Reading an antibody interface with a CENP-V/GFA domain-containing protein

The starting design is an antibody Fv whose heavy and light chains both rest on the strands and loops of its target, a CENP-V/GFA domain-containing protein. All structures and binding effects described here are predictions, and nothing has been measured.

Target: MTRKLTCHCGAIELKVELSDGLNTARRCDCSYCRRRGAIMASVPLGGLTIVKGADHIALYTWGTGVAKHYFCPTCGIYTHHQRRSNPNEYGVNVGALEGVNPSKLGEIPWSDGVNHESDQPNP

Starting design: VH: QVQLQQSDAELVKPGASVKISCKASGYTFTNYLMHWVKQKPEQGLEWIGYIYVGKGTTKYNEKFKGKATLTADKSSSTAYMQLNSLTSEDSAVYFCKMDVLDYWGQGTTLTVSS VL: DIVMTQSQKFMSTSLGNRVSVTCKASQNVQGAVAWFQQKPGQSPKTLIYSASSRDSGVPDRFTGSGSGTDFTLTINNVQSEDLAEYFCQQDLTGTATFGGGTKLEIK

The predicted pose of the binder on its target:
């Protein structure tokens, strides 16, 4: 099922298909993500369409530049990202999904962004 | 343009298995979820599950775990659903579908008859 | 599983009228509801996603409303091509469930 995602000022609107609804919802403790504090959910690469604001949306990268973080430059709202460790998916900001109140979702698991599980030795 | 072409209707006996195909064209097959939906007259629609072709990952409705198996062949751009241990309750029309682009296959009618 | 209930199995109306199709969820699904149209002999088609957003190419006379547990699809100025069955669907947590459907007949 597809979902509407908007920034706060309305300049950016996405249409997204969540891979597994909100079951993929997670927090990340990497340097950038811990400052954003966003709960993210998984979307397949084709499951994200920029309905409004494609010419406006901003991109942030750091380190190797492989991870891509997108946000509205007018209101600062984080919309989606694509991570090196999971290049076949976008993560989208659950708090920007229309009709979703993150405070109603219960406990949200953490994903280790400092030592990402894809980079960890297999015990 | 996007098309989802499903295999022809099947008439099978109880206890058998069947494999329904869904050939995709007009888009990047590996970038999307392929969903499967069951429709029985008078009982409406049931979501079976999906496959994310690019990762090969699947999710199933608990009701269909063990009943349905979802696979895909990237080289032929074809998704498959195998249904096992068929009973008369499996008689239905089955659709493959994409959500974000809102394309549905034409449906495949399965009749399980003793 | 979250049960989606469409209490009206059949509805009958005349051209130009307004009709409302209702759907109740067994628990709070927030705004994670879609509406589908299925014309006789055809595959379903998405009308509404996120409770109130029209999908591409859907006429303005189709509107969705509601949140939480109570959802409504409203068809204004009913046209002859609106003869169809209408289904709601929720997908809050990834296991989608559908309502039983409402058949719209036009007198």
């Amino acid at each position: 099922m597809t979902r509407k995602l908007t920034c706060h000022c309305g300049a950016i609107e996405l249409k997204v298909e969540l891979s597994d609804g909100l079951n993929t919802a997670r927090r990340c403790d990497c340097s950038y993500c811990r400052r954003r504090g966003a709960i993210m959910a998984s979307v397949p690469l084709g499951g994200l369409t920029i309905v409004k604001g494609a010419d406006h949306i901003a991109l942030y990268t750091w380190g190797t530049g492989v991870a891509k973080h997108y946000f509205c430059p007018t209101c600062g709202i984080y919309t989606h990202h694509q991570r090196r460790s999971n290049p076949n998916e976008y993560g989208v900001n659950v708090g920007a999904l229309e009709g979703v109140n993150p405070s109603k979702l219960g406990e949200i698991p953490w994903s280790d962004g400092v030592n990402h599980e894809s980079d960890q030795p297999n015990p | 343009q996007v098309q989802l072409q499903q295999s022809d209707a099947e008439l099978v006996k109880p206890g058998a298995s069947v494999k329904i195909s869904c050939k995709a064209s007009g888009y990047t097959f590996t970038n999307y979820l392929m969903h499967w939906v069951k429709q029985k007259p008078e009982q409406g629609l049931e979501w079976i599950g999906y496959i994310y072709v690019g990762k090969g990952t699947t999710k199933y409705n608990e009701k269909f775990k063990g009943k349905a198996t979802l696979t895909a062949d990237k080289s032929s751009s074809t998704a498959y659903m195998q249904l096992n241990s068929l009973t008369s309750e499996d008689s239905a029309v089955y659709f493959c579908k994409m959500d974000v682009l809102d394309y549905w296959g034409q449906g495949t009618t399965l009749t399980v008859s003793s | 599983d979250i049960v989606m209930t469409q209490s009206q199995k059949f509805m009958s109306t005349s051209l130009g009228n307004r009709v409302s199709v209702t759907c109740k969820a067994s628990q709070n699904v927030q705004g994670a509801v879609a509406w589908f149209q299925q014309k006789p002999g055809q595959s379903p088609k998405t009308l509404i996603y996120s409770a109130s957003s029209r999908d591409s190419g859907v006429p303005d006379r189709f509107t969705g409303s509601g949140s939480g547990t109570d959802f409504t699809l409203t068809i204004n100025n009913v046209q002859s091509e609106d003869l169809a069955e209408y289904f709601c669907q929720q997908d809050l947590t990834g296991t989608a469930t559908f309502g039983g459907g409402t058949k719209l007949e036009i007198k």

Binder residues carry the prefix H: or L: for the heavy or light chain, and target residues have no prefix. Numbering is sequential along each chain, without an antibody numbering scheme.

The heavy chain covers the target from K15 to D20 and the loop from P44 to G47. The light chain lies against the N-terminus, M1 to K4, and reaches several loops. Salt bridges join H:K55 to E89, H:K59 to D20 and L:D55 to K15. Each mutant is made from the best design so far, called the parent, and compared with it.

The first mutant, L:T93I in CDR-L3, ranks about level with the parent. Threonine uses its backbone to hydrogen-bond with N23, whereas isoleucine rests against L22. Trading a polar contact for a hydrophobic one appears to be an even exchange, and threonine stays.

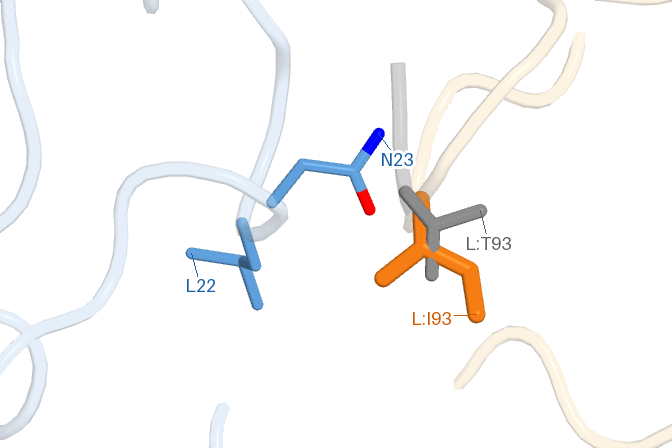
L:T93I beside target L22 and N23, with the old side chain in gray, the new one in orange and target residues in blue. Only one of the repeated predictions is pictured each time, with dashes for its possible hydrogen bonds; the text follows the consensus of the predictions, so the two can differ.

H:K59Y, in CDR-H2, ranks far worse. Lysine lies against D20 and pairs with its charge, but the tyrosine mutant cannot be placed on the target with confidence. The rigid ring may fit poorly here, though there are no reliable new contacts to confirm this. The parent is unchanged.

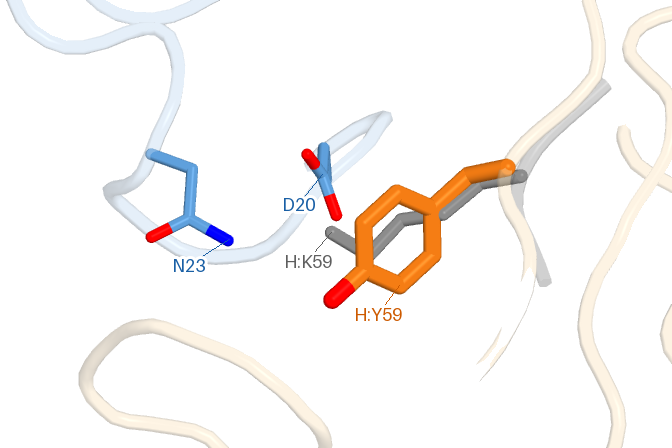
H:K59Y with target D20 and N23.

H:V100H, in CDR-H3, is predicted to improve binding and becomes the parent. Valine touches K15 and G47 and makes a backbone hydrogen bond to K15. Histidine keeps all of this, extends to V16, E17 and L48, and hydrogen-bonds with T49. Its larger, polar ring probably fills the space between these two target segments more completely. Elsewhere, L:S50 gains contact with R3, while H:K55 and H:D99 lose their packing against E89 and E17, respectively.

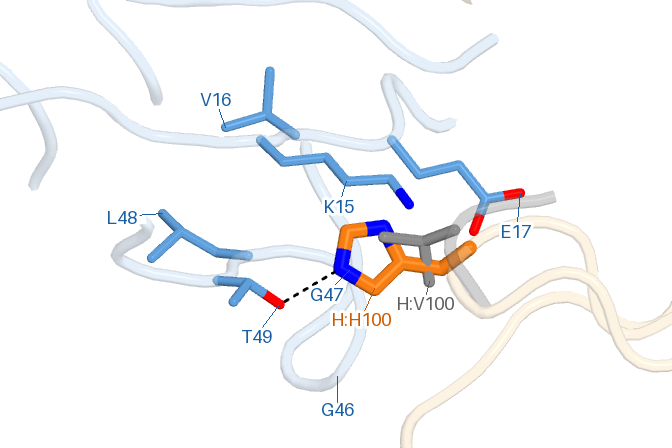
H:V100H among target K15 to E17 and G46 to T49.

H:Y52S, in CDR-H2, is far inferior by the score and is dropped. Tyrosine leans on P44 and hydrogen-bonds to the backbones of L45 and N88. Serine makes no lasting contact, presumably because it is too short to reach the target. The contact between L:S50 and R3 also disappears.

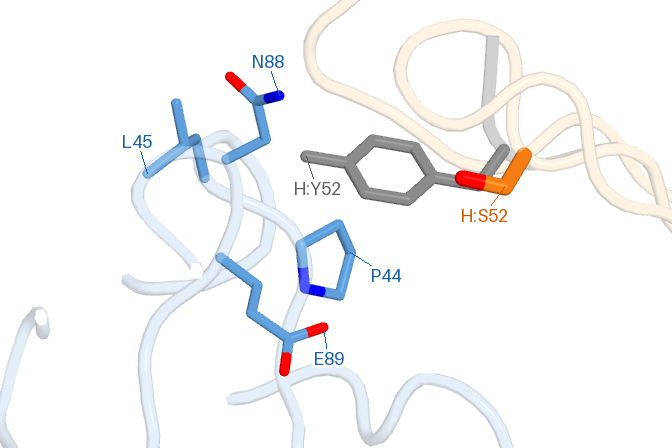
H:Y52S with target P44, L45, N88 and E89.

H:L33W, in CDR-H1, is predicted to impair binding severely. Leucine nestles among E17, S19 and P44, while tryptophan yields no dependable bound structure. A likely reading is that the indole is too large for this space, and leucine remains.

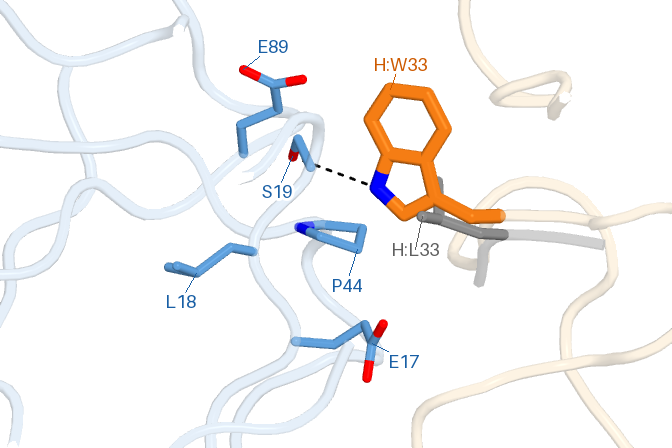
H:L33W with target E17, L18, S19, P44 and E89.

The next mutant combines H:Y52E with L:S50Q in CDR-L2, and it ranks better. Glutamate gives up the tyrosine contacts but, unlike serine at H:52, finds a new partner in a hydrogen bond to S19. Glutamine preserves the contact with R3 and the bond to the K4 backbone, and its extra length lets it touch E98 and bond to that backbone too. Meanwhile L:Y49 loses contact with R3, and L:D91 loses a bond to the M1 backbone. Neither substitution can be credited alone, and both pass into the new parent.

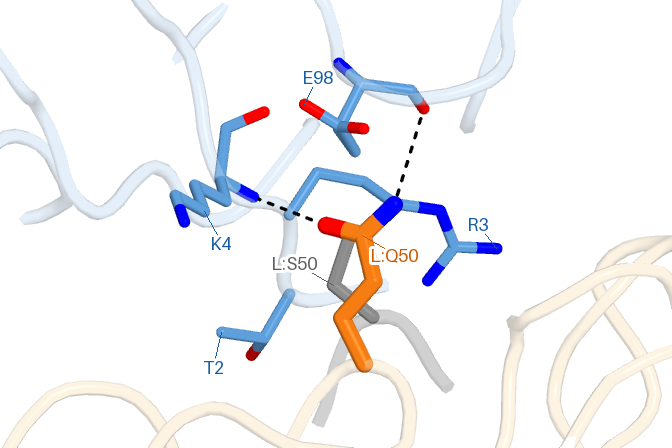
L:S50Q with target T2, R3, K4 and E98.

With L:D91E in CDR-L3, the design ranks far worse, so aspartate is retained. In the parent, it touches M1 and holds R3 through both a salt bridge and a backbone hydrogen bond. The glutamate mutant has no trustworthy placement. Since the charge is the same, the added methylene may be upsetting a close fit.

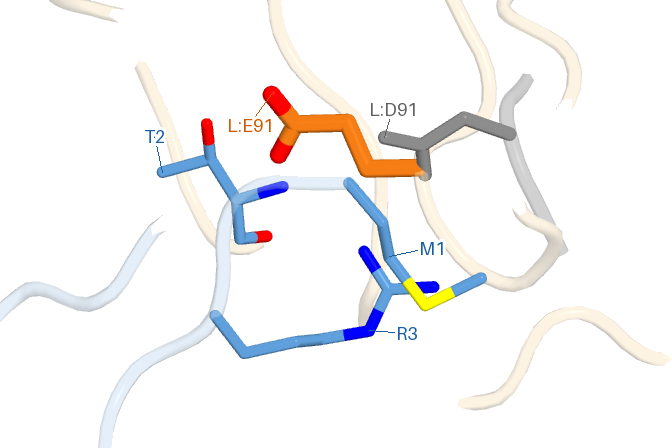
L:D91E laid onto the earlier design's pose, with target M1, T2 and R3.

H:L33F is far inferior by the score and is set aside. Leucine in this parent sits against E17 and P44, and phenylalanine leaves the binding mode uncertain. Together with the tryptophan result, this suggests a site that takes a branched aliphatic side chain but lacks room for an aromatic ring.

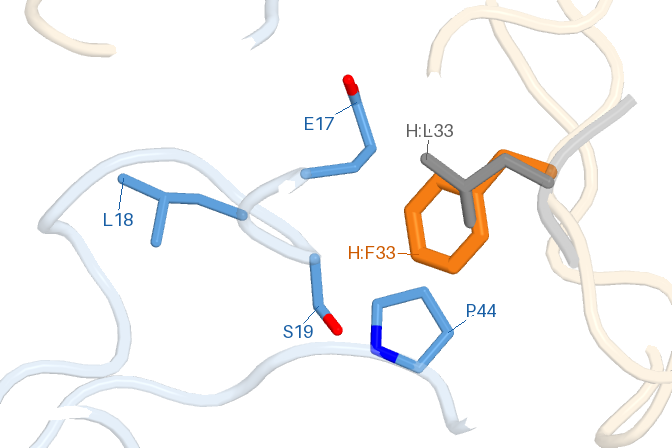
H:L33F with target E17, L18, S19 and P44.

For L:D55G, in CDR-L2, the prediction is greatly impaired binding, and the parent stands. Glycine removes the carboxylate that pairs with K15, and no reliable complex emerges. The lost salt bridge is a plausible cause, although glycine may also loosen the loop.

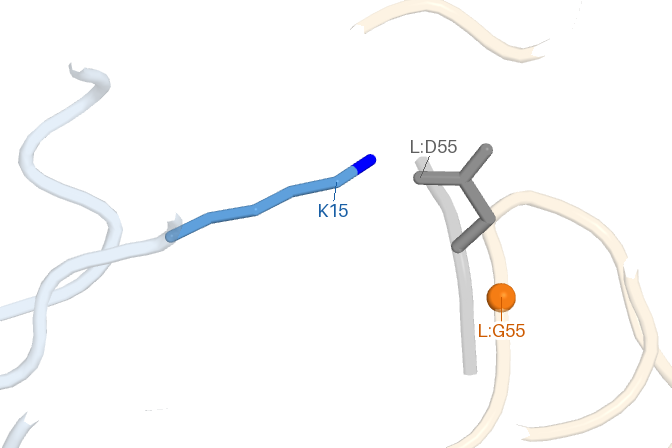
L:D55G with target K15.

H:N31W, in CDR-H1, ranks worse and is not kept. Both residues touch L45 and make the same main-chain hydrogen bond with G46, so the local contacts do not explain the drop. The cost may be indirect: L:Y49 regains R3, but the hydrogen bonds from H:H35 to E17 and from H:D99 to T2 are lost.

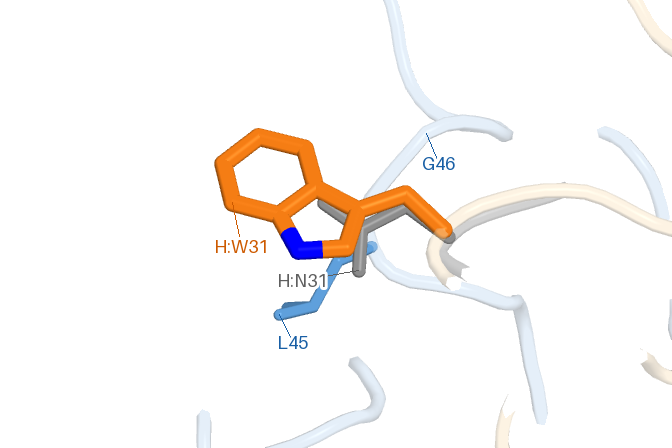
H:N31W with target L45 and G46.

H:D99N, in CDR-H3, is superior by the score and is carried forward. Aspartate hydrogen-bonds to T2 but puts a negative charge close to that of E17. Asparagine, neutral and nearly the same shape, keeps the T2 bond while touching and hydrogen-bonding with E17. The amide apparently turns a repulsion into an attraction. L:L92 also gains a backbone hydrogen bond to R3.

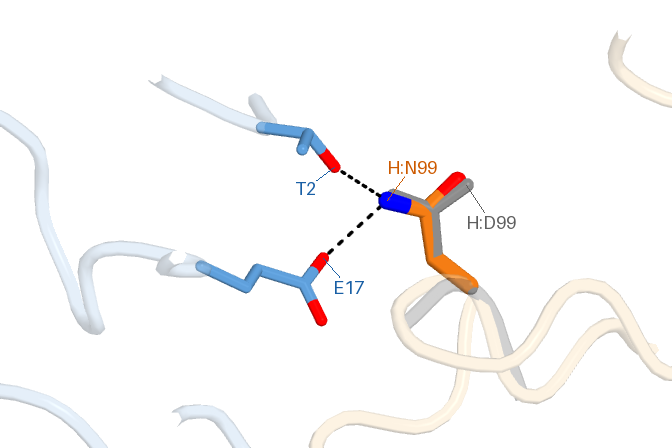
H:D99N with target T2 and E17.

Pairing H:H100V with L:Q50S restores two starting residues and ranks far worse. Valine touches T2, E17 and G47 and keeps its bond to K15, but loses the bonds to E17 and T49 and the packing against K15, V16 and L48. Serine holds only K4, letting go of R3 and E98. H:N99 also loses its T2 bond and touches M1, while L:Q30 meets G99. The two reversions cannot be weighed separately, and the parent keeps histidine and glutamine.

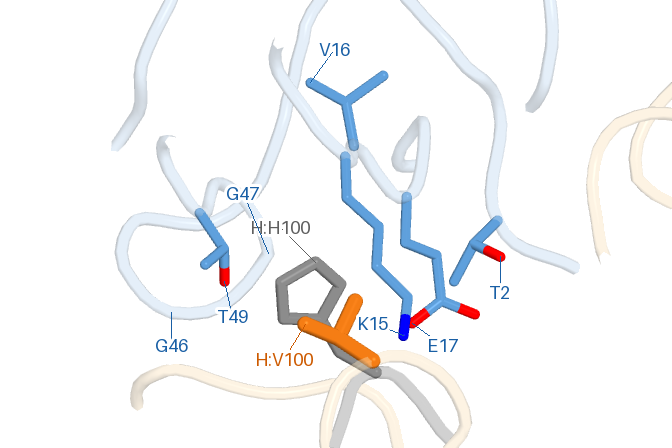
H:H100V with target T2, K15 to E17, G46, G47 and T49.

H:Y32Q, in CDR-H1, is predicted to impair binding sharply, so tyrosine stays. Either side chain lies against G46, and the only contact lost is the bond from H:N99 to T2. That hardly accounts for so large an effect. Perhaps the ring also supports the neighboring binder loops.

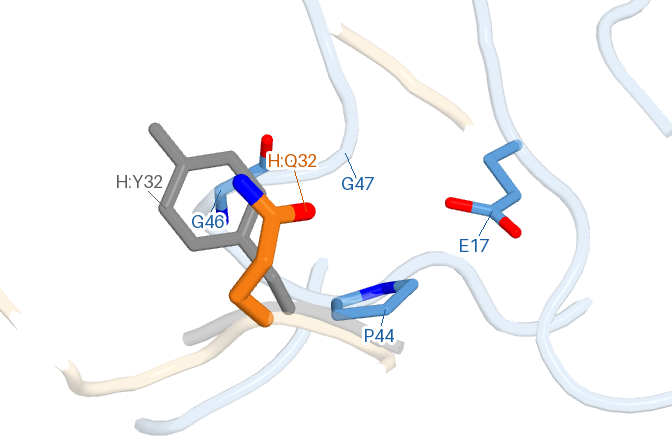
H:Y32Q with target E17, P44, G46 and G47.

H:K59I ranks about the same as the parent, which is retained. Isoleucine only grazes D20, so the salt bridge is gone. H:Y50 gains packing against S19, and L:L92 loses its bond to R3. The charge pair thus seems dispensable, which suggests that the earlier H:K59Y result owes more to tyrosine's size or shape.

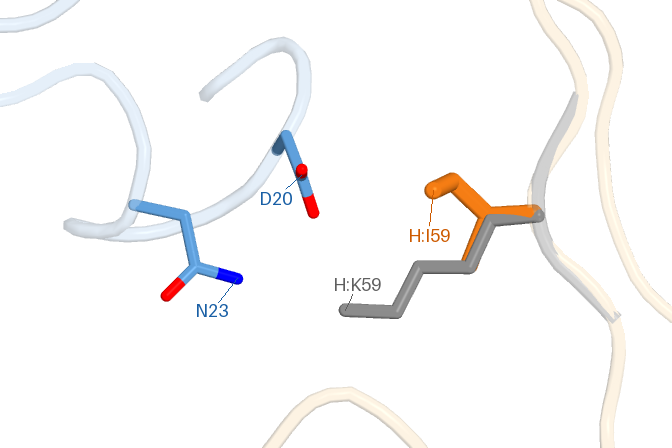
H:K59I with target D20 and N23.

The best design overall carries H:Y52E, H:D99N, H:V100H and L:S50Q. It ranks far better than the starting design, and its interface is predicted with confidence.

Final design: VH: QVQLQQSDAELVKPGASVKISCKASGYTFTNYLMHWVKQKPEQGLEWIGYIEVGKGTTKYNEKFKGKATLTADKSSSTAYMQLNSLTSEDSAVYFCKMNHLDYWGQGTTLTVSS VL: DIVMTQSQKFMSTSLGNRVSVTCKASQNVQGAVAWFQQKPGQSPKTLIYQASSRDSGVPDRFTGSGSGTDFTLTINNVQSEDLAEYFCQQDLTGTATFGGGTKLEIK

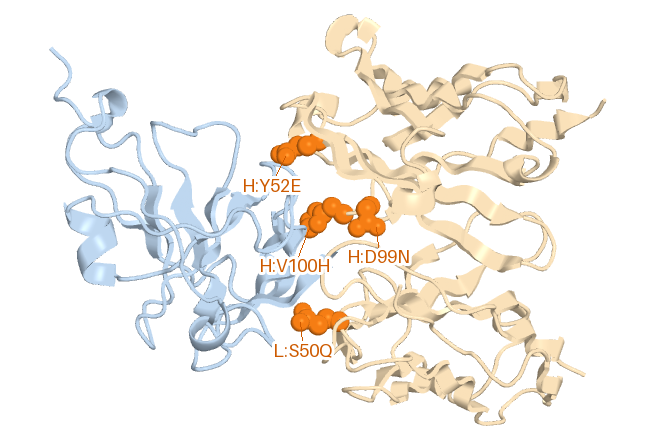
The final complex, with the target in pale blue, the binder in pale orange and the side chains that differ from the start as orange spheres.

Against this target, the predictions favor a CDR-H3 with a neutral hydrogen-bond donor at H:99, facing E17, and histidine at H:100, spanning the K15 to E17 strand and G47 to T49. Each is supported by a single substitution. Glutamate at H:52 and glutamine at L:50, long polar side chains that reach S19 and E98 respectively, are favored as a pair.

The predictions also favor keeping leucine at H:33 against E17 and P44, tyrosine at H:32 against G46, and aspartates at L:55 near K15 and L:91 near R3. H:59 and L:93 each accept isoleucine without clear gain. The changes to avoid, as modelled, are aromatic bulk at H:31, H:33 or H:59, a side chain as short as serine at H:52, a longer acid at L:91, and a negative charge at H:99 beside E17.